Scientist: How does an antibody grip a surface where acidic and basic side chains lie among hydrophobic patches and exposed backbone? The target is the KH type-2 domain of small ribosomal subunit protein uS3 from Saccharolobus solfataricus.

Its sequence is: IDEYLAKQYYNAEYAGVEVLKTPIGTRVIIYAGRPSMIIGRGGRNIKQLAQIFEKVFGLENPQITITNVE

The starting Fv is: VH: QVQLVQSGAEVKKPGASVKVSCKASGYNVLKRFIHWVRQAPGQGLEWMGRILLKNGYTKYAPRLQDRVTMTRDTSTSTVYMELSSLRSEDTAVYYCARLPSKGPVYWGQGTTVTVSS VL: DVVMTQSPLSLPVTLGQPASISCKSSQSLLDDDGINRLNWFQQRPGQSPRRLIYWASKRDSGVPDRFSGSGSGTDFTLKISRVEAEDVGVYYCMQSYQSPRTFGQGTRLEIK

Backbone model:
């Protein structure tokens, strides 16, 4: 997951990922200096990313949070 | 009120390594990049890389990536830059800095590293 | 790497007169958000650098309004409307569009 995000979002000042199991699924926290480049217009990129995490990486019910790094 | 305080000057021989520290004080800094920038005598500025204090994630300049290592200690709010296989052209003032896209910029006082035989 | 080229490299100026420094990048610094990721720094003799301008044209807090930045894409300019004695130093542009961040060679401003 980290390698995928680092490659896809190198222009977003990507700074790592945390994956946490929760009672209802998986919490994915992404650190970036330019979070809008990961979120996308209207959250479009986030929705695509949730599908990739679920279908390619096998995460259960992924919930994504993008944390701004200053 | 934020300060970045760096370790003292170093004199090294070619082939050695140097490790410079940078302590952040004055408020919490966990979700902040700390950058390292160096300046050879009478020359311009060179960005070396950055580290996120919270998780230690690094990005290095490609020219230096084989020789530079950045680490941190969150308990002391300190970052470290280590440069190995030193050469005379590594003689420079090394700065740590907070360089947000927008908002306050802070620089350390600089650490002079001299590499001579 | 994005190459940043400054001109002039040496800039003698009479007190009270305007000064202008050019910075050109080897590729566009305009990102998808419409932000030009270009910064201007001042380094006074014996001091750490100080940021003057971010996003090509925005002054940092505490920077006098005699400093202004302009430009877009690949061509950028720093202007000082009336040079003061305290403005002596070296001025650098820096791009933060992509890694590695890169600086221009510097422009040394002197009072003649």
């Amino acid at each position: 997951i980290d390698e995928y995000l680092a490659k896809q979002y190198y222009n977003a000042e990507y700074a790592g990922v945390e994956v946490l199991k929760t009672p209802i699924g998986t919490r994915v926290i992404i650190y970036a200096g330019r979070p809008s480049m990961i979120i996308g217009r209207g959250g479009r990129n986030i929705k695509q990313l949730a599908q990739i995490f679920e279908k390619v990486f096998g995460l259960e019910n992924p919930q994504i949070t993008i944390t701004n790094v200053e | 009120q934020v300060q970045l305080v760096q370790s003292g000057a170093e004199v090294k021989k070619p082939g050695a390594s140097v490790k410079v520290s940078c302590k952040a004080s004055g408020y919490n800094v966990l979700k902040r990049f700390i950058h390292w920038v160096r300046q050879a005598p009478g020359q311009g500025l060179e960005w070396m890389g950055r580290i996120l204090l919270k998780n230690g994630y690094t990005k290095y300049a490609p020219r230096l990536q084989d020789r530079v290592t950045m680490t941190r200690d969150t308990s002391t709010s300190t970052v470290y830059m280590e440069l190995s296989s030193l050469r005379s052209e590594d003689t420079a003032v090394y700065y740590c800095a907070r360089l947000p896209s927008k908002g306050p910029v802070y620089w350390g006082q600089g650490t002079t590293v001299t590499v001579s035989s | 790497d994005v190459v940043m080229t400054q001109s002039p490299l040496s800039l003698p100026v009479t007190l009270g007169q305007p000064a202008s420094i050019s910075c050109k990048s080897s590729q566009s610094l305009l990102d998808d958000d419409g932000i030009n990721r270009l910064n201007w720094f001042q380094q006074r003799p014996g001091q750490s650098p100080r940021r003057l301008i971010y996003w090509a044209s925005k002054r940092d807090s505490g920077v006098p309004d005699r400093f202004s930045g302009s430009g877009s894409g690949t061509d950028f300019t720093l202007k000082i409307s009336r040079v003061e004695a305290e403005d002596v130093g070296v001025y650098y542009c820096m791009q933060s569009y992509q890694s590695p961040r890169t600086f221009g060679q510097g422009t040394r401003l002197e009072i003649k």

Colleague: Every structure and outcome here is computed, and none has been checked by experiment. H: and L: mark the antibody's heavy and light chains, unprefixed residues are the target's, and numbering is sequential along each chain. Each step starts from the template, the best design so far.

Scientist: What does H:F33L + H:K54L + H:Y57F + H:S101D do?

Colleague: H:Phe33 touches Glu13, Ala15 and Val69, H:Lys54 meets Tyr31, H:Tyr57 covers Tyr14 through Gly16, and H:Ser101 has no lasting partner. Computed binding stays level, so the template stands. H:Asp101 forms a salt bridge with Arg34 and H:Leu33 pairs backbones with Val69, but H:Arg32 loses its bridge to Glu70. Gains and losses may cancel.

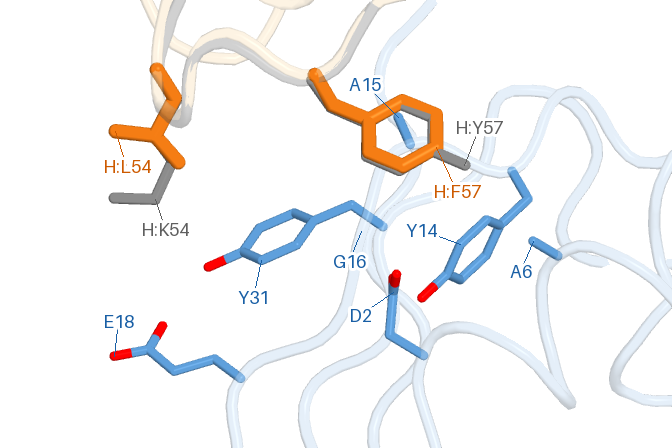
H:Y57F and H:K54L near Tyr14, Ala15 and Tyr31, with old side chains gray, new ones orange and target residues blue. These views use one predicted model apiece and draw its polar contacts as dashes; the text counts only contacts that most of the models share.

Scientist: And H:S101D alone, at that unpartnered serine?

Colleague: The modelled interaction gets stronger, and this becomes the template. The aspartate, in CDR-H3, takes over from L:Asp31 in bridging to Arg34. That pairing probably outweighs repulsion from nearby Glu13.

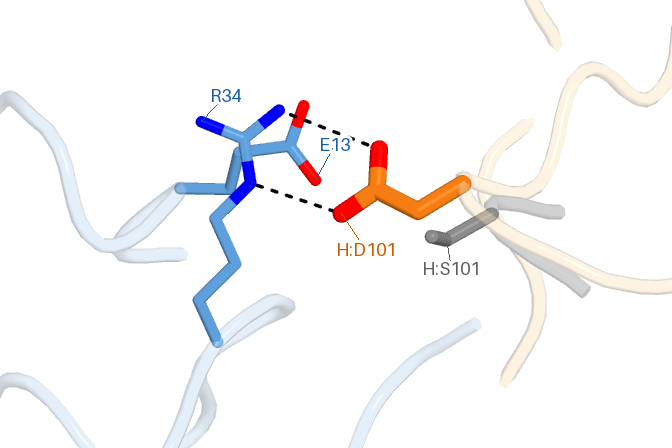
H:S101D beside Glu13 and Arg34.

Scientist: What about H:K31L + H:F33L + H:Y57F + L:Y97F?

Colleague: H:Lys31 touches Thr67 and, like H:Phe33, pairs backbones with Glu70. H:Tyr57 covers Tyr14 through Gly16, while L:Tyr97 grazes Asn11 and Arg34. Computed binding goes down. H:Leu31 adds Tyr31, but H:Leu33 releases Glu13 and Ala15, and both phenylalanines keep the tyrosines' contacts. No single replacement can be blamed.

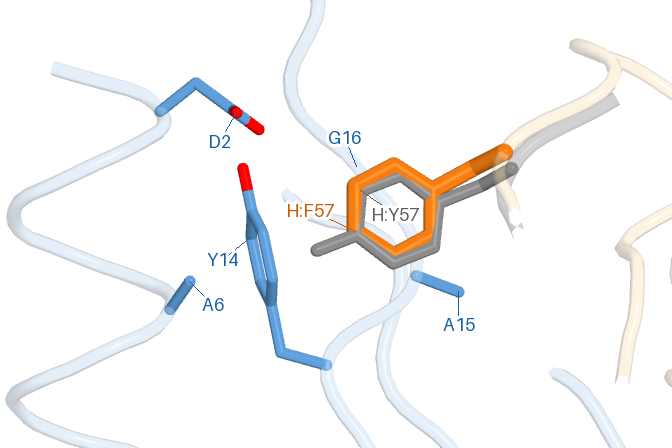
H:Y57F beside Tyr14, Ala15 and Gly16.

Scientist: How does H:K31N + L:Y97W fare, changing the lysine on Thr67 and that grazing tyrosine?

Colleague: Predicted binding hardly moves, and neither is kept. The tryptophan reaches Asn11 and Met37, while the asparagine gives up Thr67, possibly an even trade.

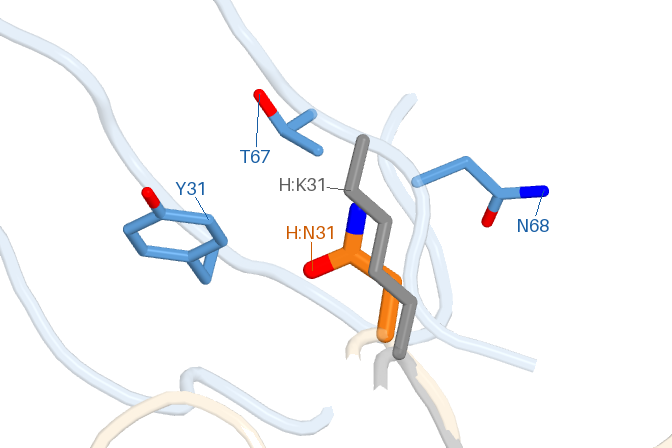
H:K31N near Tyr31, Thr67 and Asn68.

Scientist: Suppose H:F33L alone removes the CDR-H1 ring lying on Glu13, Ala15 and Val69?

Colleague: The modelled interaction is about as strong, so the template stays. Leucine keeps Val69, and its backbone hydrogen bond moves there from Glu70. The ring seems dispensable.

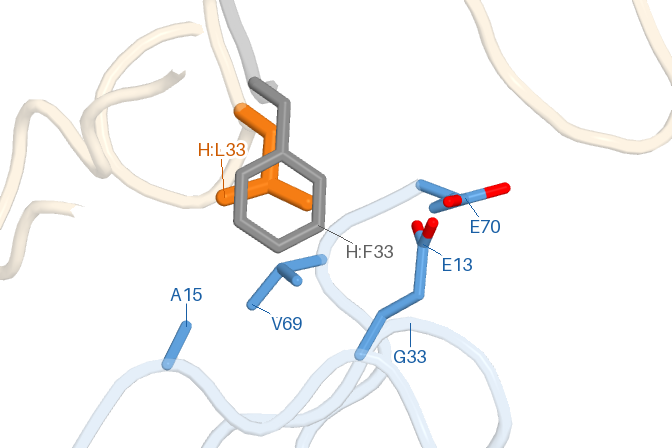
H:F33L among Glu13, Ala15, Val69 and Glu70.

Scientist: And H:Y57F by itself, where CDR-H2 covers Tyr14 through Gly16?

Colleague: It is predicted to impair binding. Phenylalanine covers the same residues, though elsewhere H:Arg32 loses its Glu70 bridge. The hydroxyl appears to matter, but the local contacts don't show why.

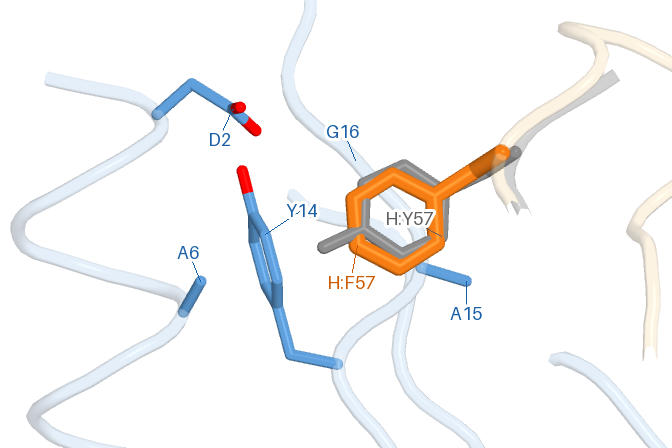
H:Y57F with Asp2, Ala6 and Tyr14 through Gly16.

Scientist: What happens with H:R50Y + L:Y97W?

Colleague: H:Arg50, in CDR-H2, rests against Glu13, and L:Tyr97 skims Asn11 and Arg34. The modelled interaction gets weaker. H:Tyr50 bonds to the Tyr14 backbone and the tryptophan meets Asn11 and Met37. Losing the packing against Glu13 may contribute, though the pair leaves that uncertain.

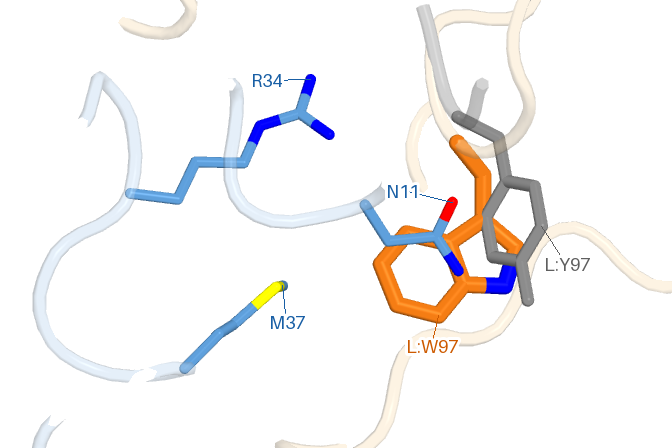
L:Y97W near Asn11, Arg34 and Met37.

Scientist: How about H:F33W + H:N55I + H:Y57M + L:Y97T?

Colleague: All three heavy-chain residues contact Ala15, H:Asn55 by a hydrogen bond to its backbone, while L:Tyr97 sits loosely by Asn11 and Arg34. Computed binding goes down sharply. No reliable arrangement of the complex emerges, so contacts can't identify the cause.

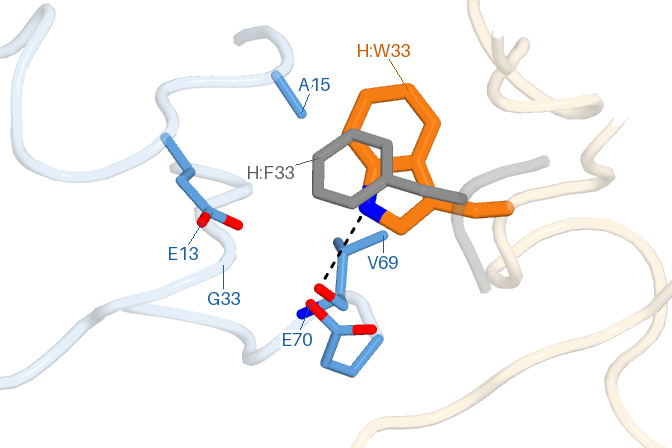
H:F33W with Glu13, Ala15 and Val69.

Scientist: And H:F33L + L:Y97P, at the ring over Glu13, Ala15 and Val69 and the loose CDR-L3 tyrosine?

Colleague: The pair is predicted to impair binding. Leucine holds Val69, and proline only brushes Asn11 and Arg34. Since H:F33L alone is neutral, suspicion falls on proline, which may constrain the loop unfavorably.

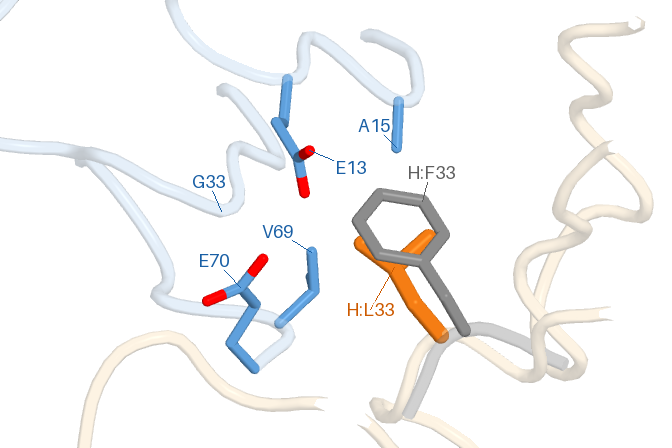
H:F33L near Ala15, Val69 and Glu70.

Scientist: What if those same residues undergo H:F33D + L:Y97Q?

Colleague: The modelled interaction gets far weaker, with no dependable structure to inspect. A carboxylate beside Glu13 and hydrophobic Val69 is plausibly costly, but the glutamine's share is unknown.

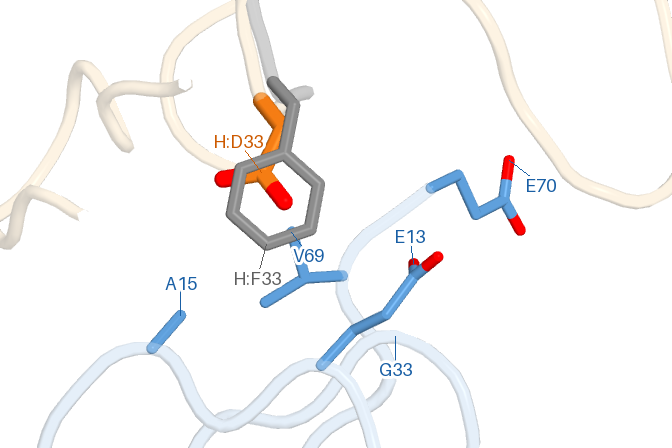
H:F33D among Glu13, Val69 and Glu70.

Scientist: What comes of H:F33L + H:R50Y + H:K102S + L:Y97W?

Colleague: H:Phe33 and H:Arg50 both touch Glu13, H:Lys102 has no regular partner, and L:Tyr97 skims Asn11 and Arg34. Computed binding goes up slightly, and all four enter the template. H:Leu33 and H:Tyr50 both lie against Glu13, bonding to the backbones of Val69 and Tyr14 respectively. L:Trp97 meets Met37, and H:Ser102 brushes Glu70. Earlier subsets bring no gain, so the benefit may depend on the serine or on the combination.

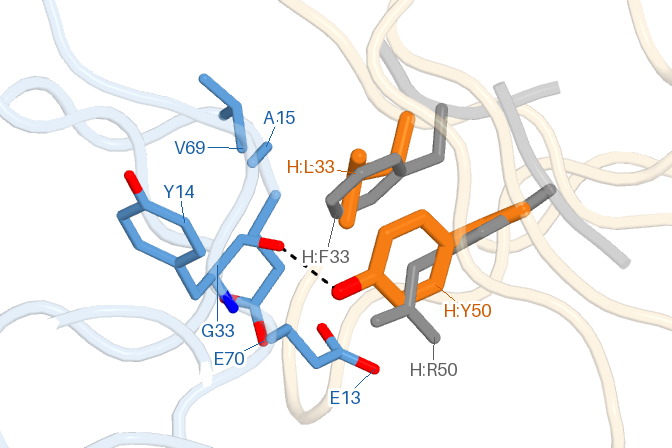
H:F33L and H:R50Y near Glu13, Tyr14 and Val69.

Scientist: Where does H:L33V + H:D101R + H:S102N + L:D33L lead?

Colleague: H:Leu33 holds Glu13 and Val69, H:Asp101 bridges to Arg34, H:Ser102 brushes Glu70, and L:Asp33 grazes Ser36 and Arg41. Predicted binding falls steeply, leaving no trustworthy pose. Arginine facing Arg34 could turn attraction into repulsion, although the other replacements may contribute.

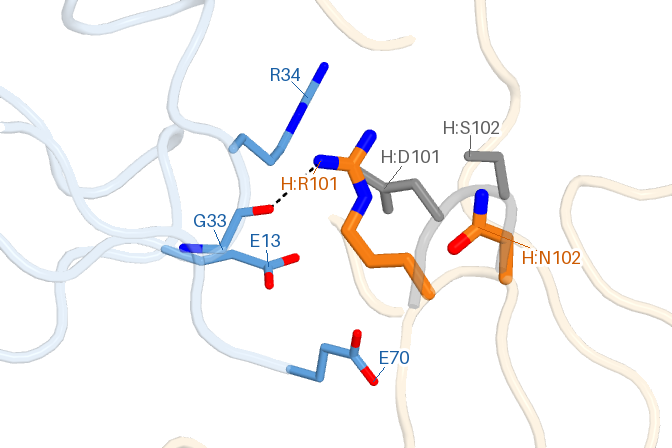
H:D101R and H:S102N with Glu13, Arg34 and Glu70.

Scientist: And H:R98Y, where the CDR-H3 arginine now scarcely reaches Glu70?

Colleague: Computed binding goes down. Tyrosine lies against Glu70 and hydrogen-bonds to it, but H:Arg32 and H:Leu33 lose their bonds to the backbone of Asn68 through Glu70. The local gain apparently shifts CDR-H1 into a less favorable arrangement.

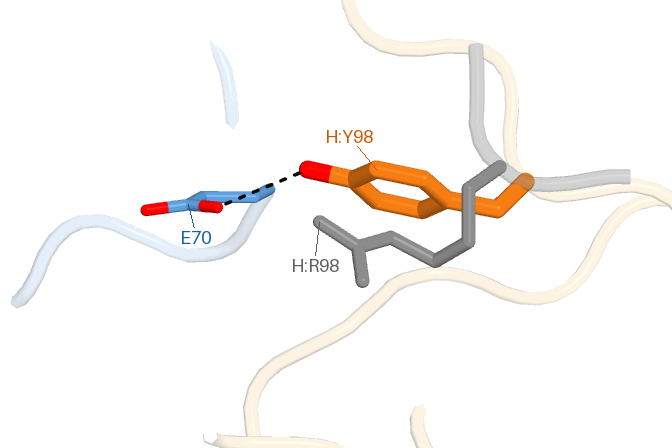
H:R98Y beside Glu70.

Scientist: What does H:N55L + L:R101Y do?

Colleague: H:Asn55 bonds to the Ala15 backbone, and L:Arg101 bridges to Glu13 while sitting near Arg34. The pair is predicted to improve binding and joins the template. Leucine settles against Gly16, Glu18 and Tyr31, and tyrosine hydrogen-bonds to Glu13. Broader packing and less repulsion from Arg34 may both help, but their shares can't be separated.

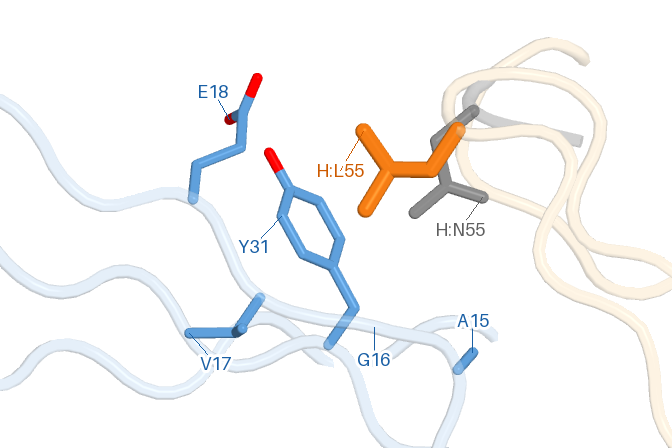
H:N55L near Gly16, Glu18 and Tyr31.

Scientist: How about H:Y57F + L:W97Y, changing the tyrosine over Tyr14 through Gly16 and the tryptophan on Asn11 and Met37?

Colleague: The modelled interaction weakens. Phenylalanine keeps the same neighbors, while L:Tyr97 loses Met37. This fits the earlier cost of H:Y57F, and the smaller light-chain ring may add to it.

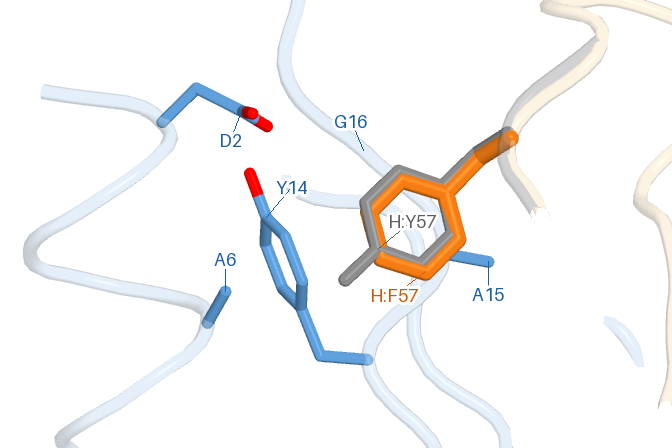
H:Y57F alongside Tyr14, Ala15 and Gly16.

Scientist: What if H:D101N neutralizes the aspartate that bridges to Arg34 and touches Glu70?

Colleague: Computed binding drops. Asparagine hydrogen-bonds to Glu70 but forms no salt bridge. With the shape nearly unchanged, the charge is probably what counts.

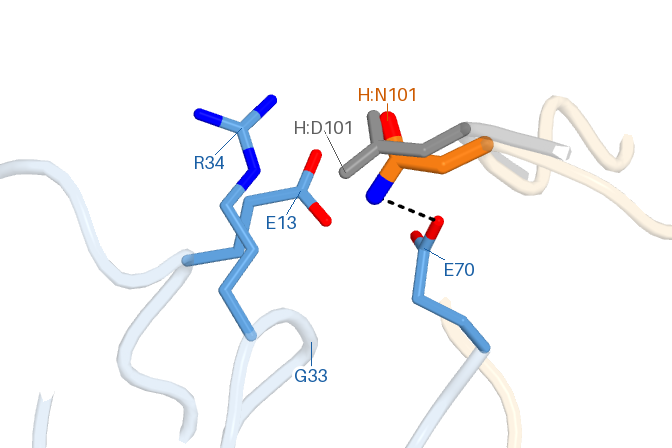
H:D101N among Glu13, Arg34 and Glu70.

Scientist: And L:S96D, at the CDR-L3 serine whose backbone bonds to Arg34?

Colleague: It is predicted to impair binding slightly. Aspartate keeps that bond and adds a salt bridge to Arg34, so the contacts don't explain the loss. Perhaps, with H:Asp101 already there, another carboxylate can't repay the cost of shedding water.

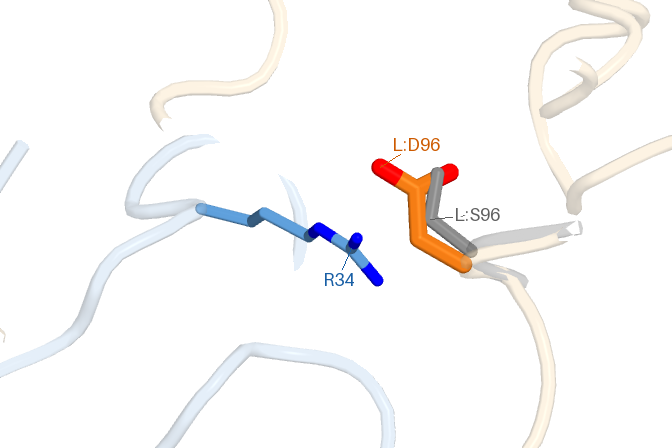
L:S96D beside Arg34.

Scientist: What about L:D60Q, at a CDR-L2 residue with no persistent target contact?

Colleague: Computed binding is essentially unchanged, and the template stays. Glutamine finds no partner either, probably being too distant.

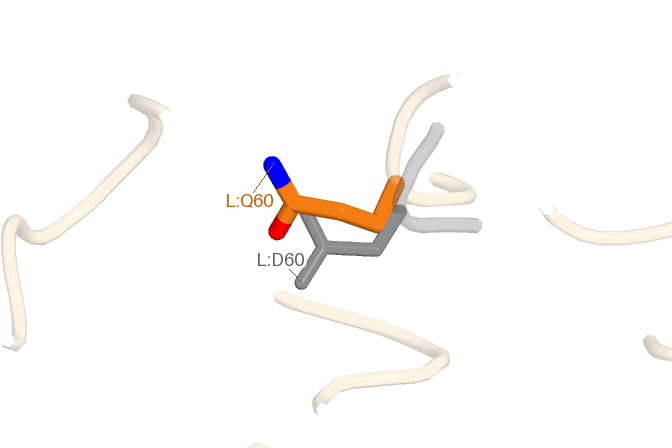
L:D60Q, with no target residue close enough to draw.

Scientist: Which design comes out best overall?

Colleague: The one carrying H:F33L + H:R50Y + H:N55L + H:S101D + H:K102S + L:Y97W + L:R101Y. Its modelled interaction is far stronger than the starting design's, and its interface is predicted with confidence.

Its sequence is: VH: QVQLVQSGAEVKKPGASVKVSCKASGYNVLKRLIHWVRQAPGQGLEWMGYILLKLGYTKYAPRLQDRVTMTRDTSTSTVYMELSSLRSEDTAVYYCARLPDSGPVYWGQGTTVTVSS VL: DVVMTQSPLSLPVTLGQPASISCKSSQSLLDDDGINRLNWFQQRPGQSPRRLIYWASKRDSGVPDRFSGSGSGTDFTLKISRVEAEDVGVYYCMQSWQSPYTFGQGTRLEIK

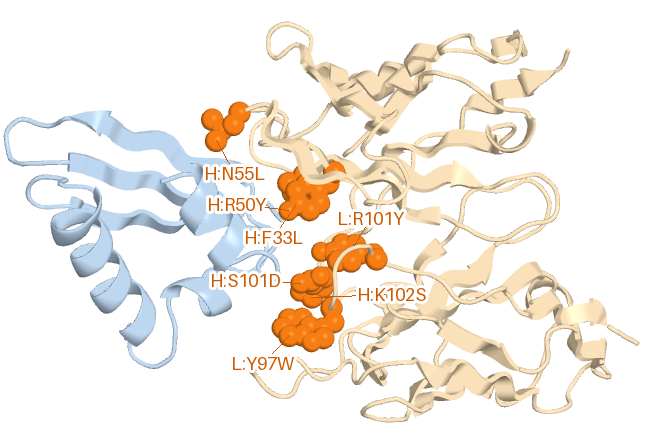
The final complex, with the target pale blue, the binder pale orange and side chains that differ from the start as orange spheres.

Scientist: So what does this target want from a binder?

Colleague: The predictions favor a negative charge at H:101 facing Arg34 and a tyrosine at H:57 over Tyr14 through Gly16, both supported by single replacements. With evidence only from combinations, they also favor tyrosines at H:50 and L:101 around Glu13, leucine at H:55 against Gly16, Glu18 and Tyr31, and tryptophan at L:97 on Asn11 and Met37. H:33 suits a hydrophobic leucine or phenylalanine on Val69, and in the best design it joins H:Arg32 in holding the backbone of Asn68 through Glu70.

The predictions disfavor removing the charge at H:101, dropping the H:Tyr57 hydroxyl, placing tyrosine at H:98 and, mildly, adding another acid at L:96. Aspartate at H:33, arginine at H:101 and proline at L:97 look risky, though none appears alone. An added hydrogen bond or salt bridge does not by itself raise computed binding, so weigh each against what it displaces.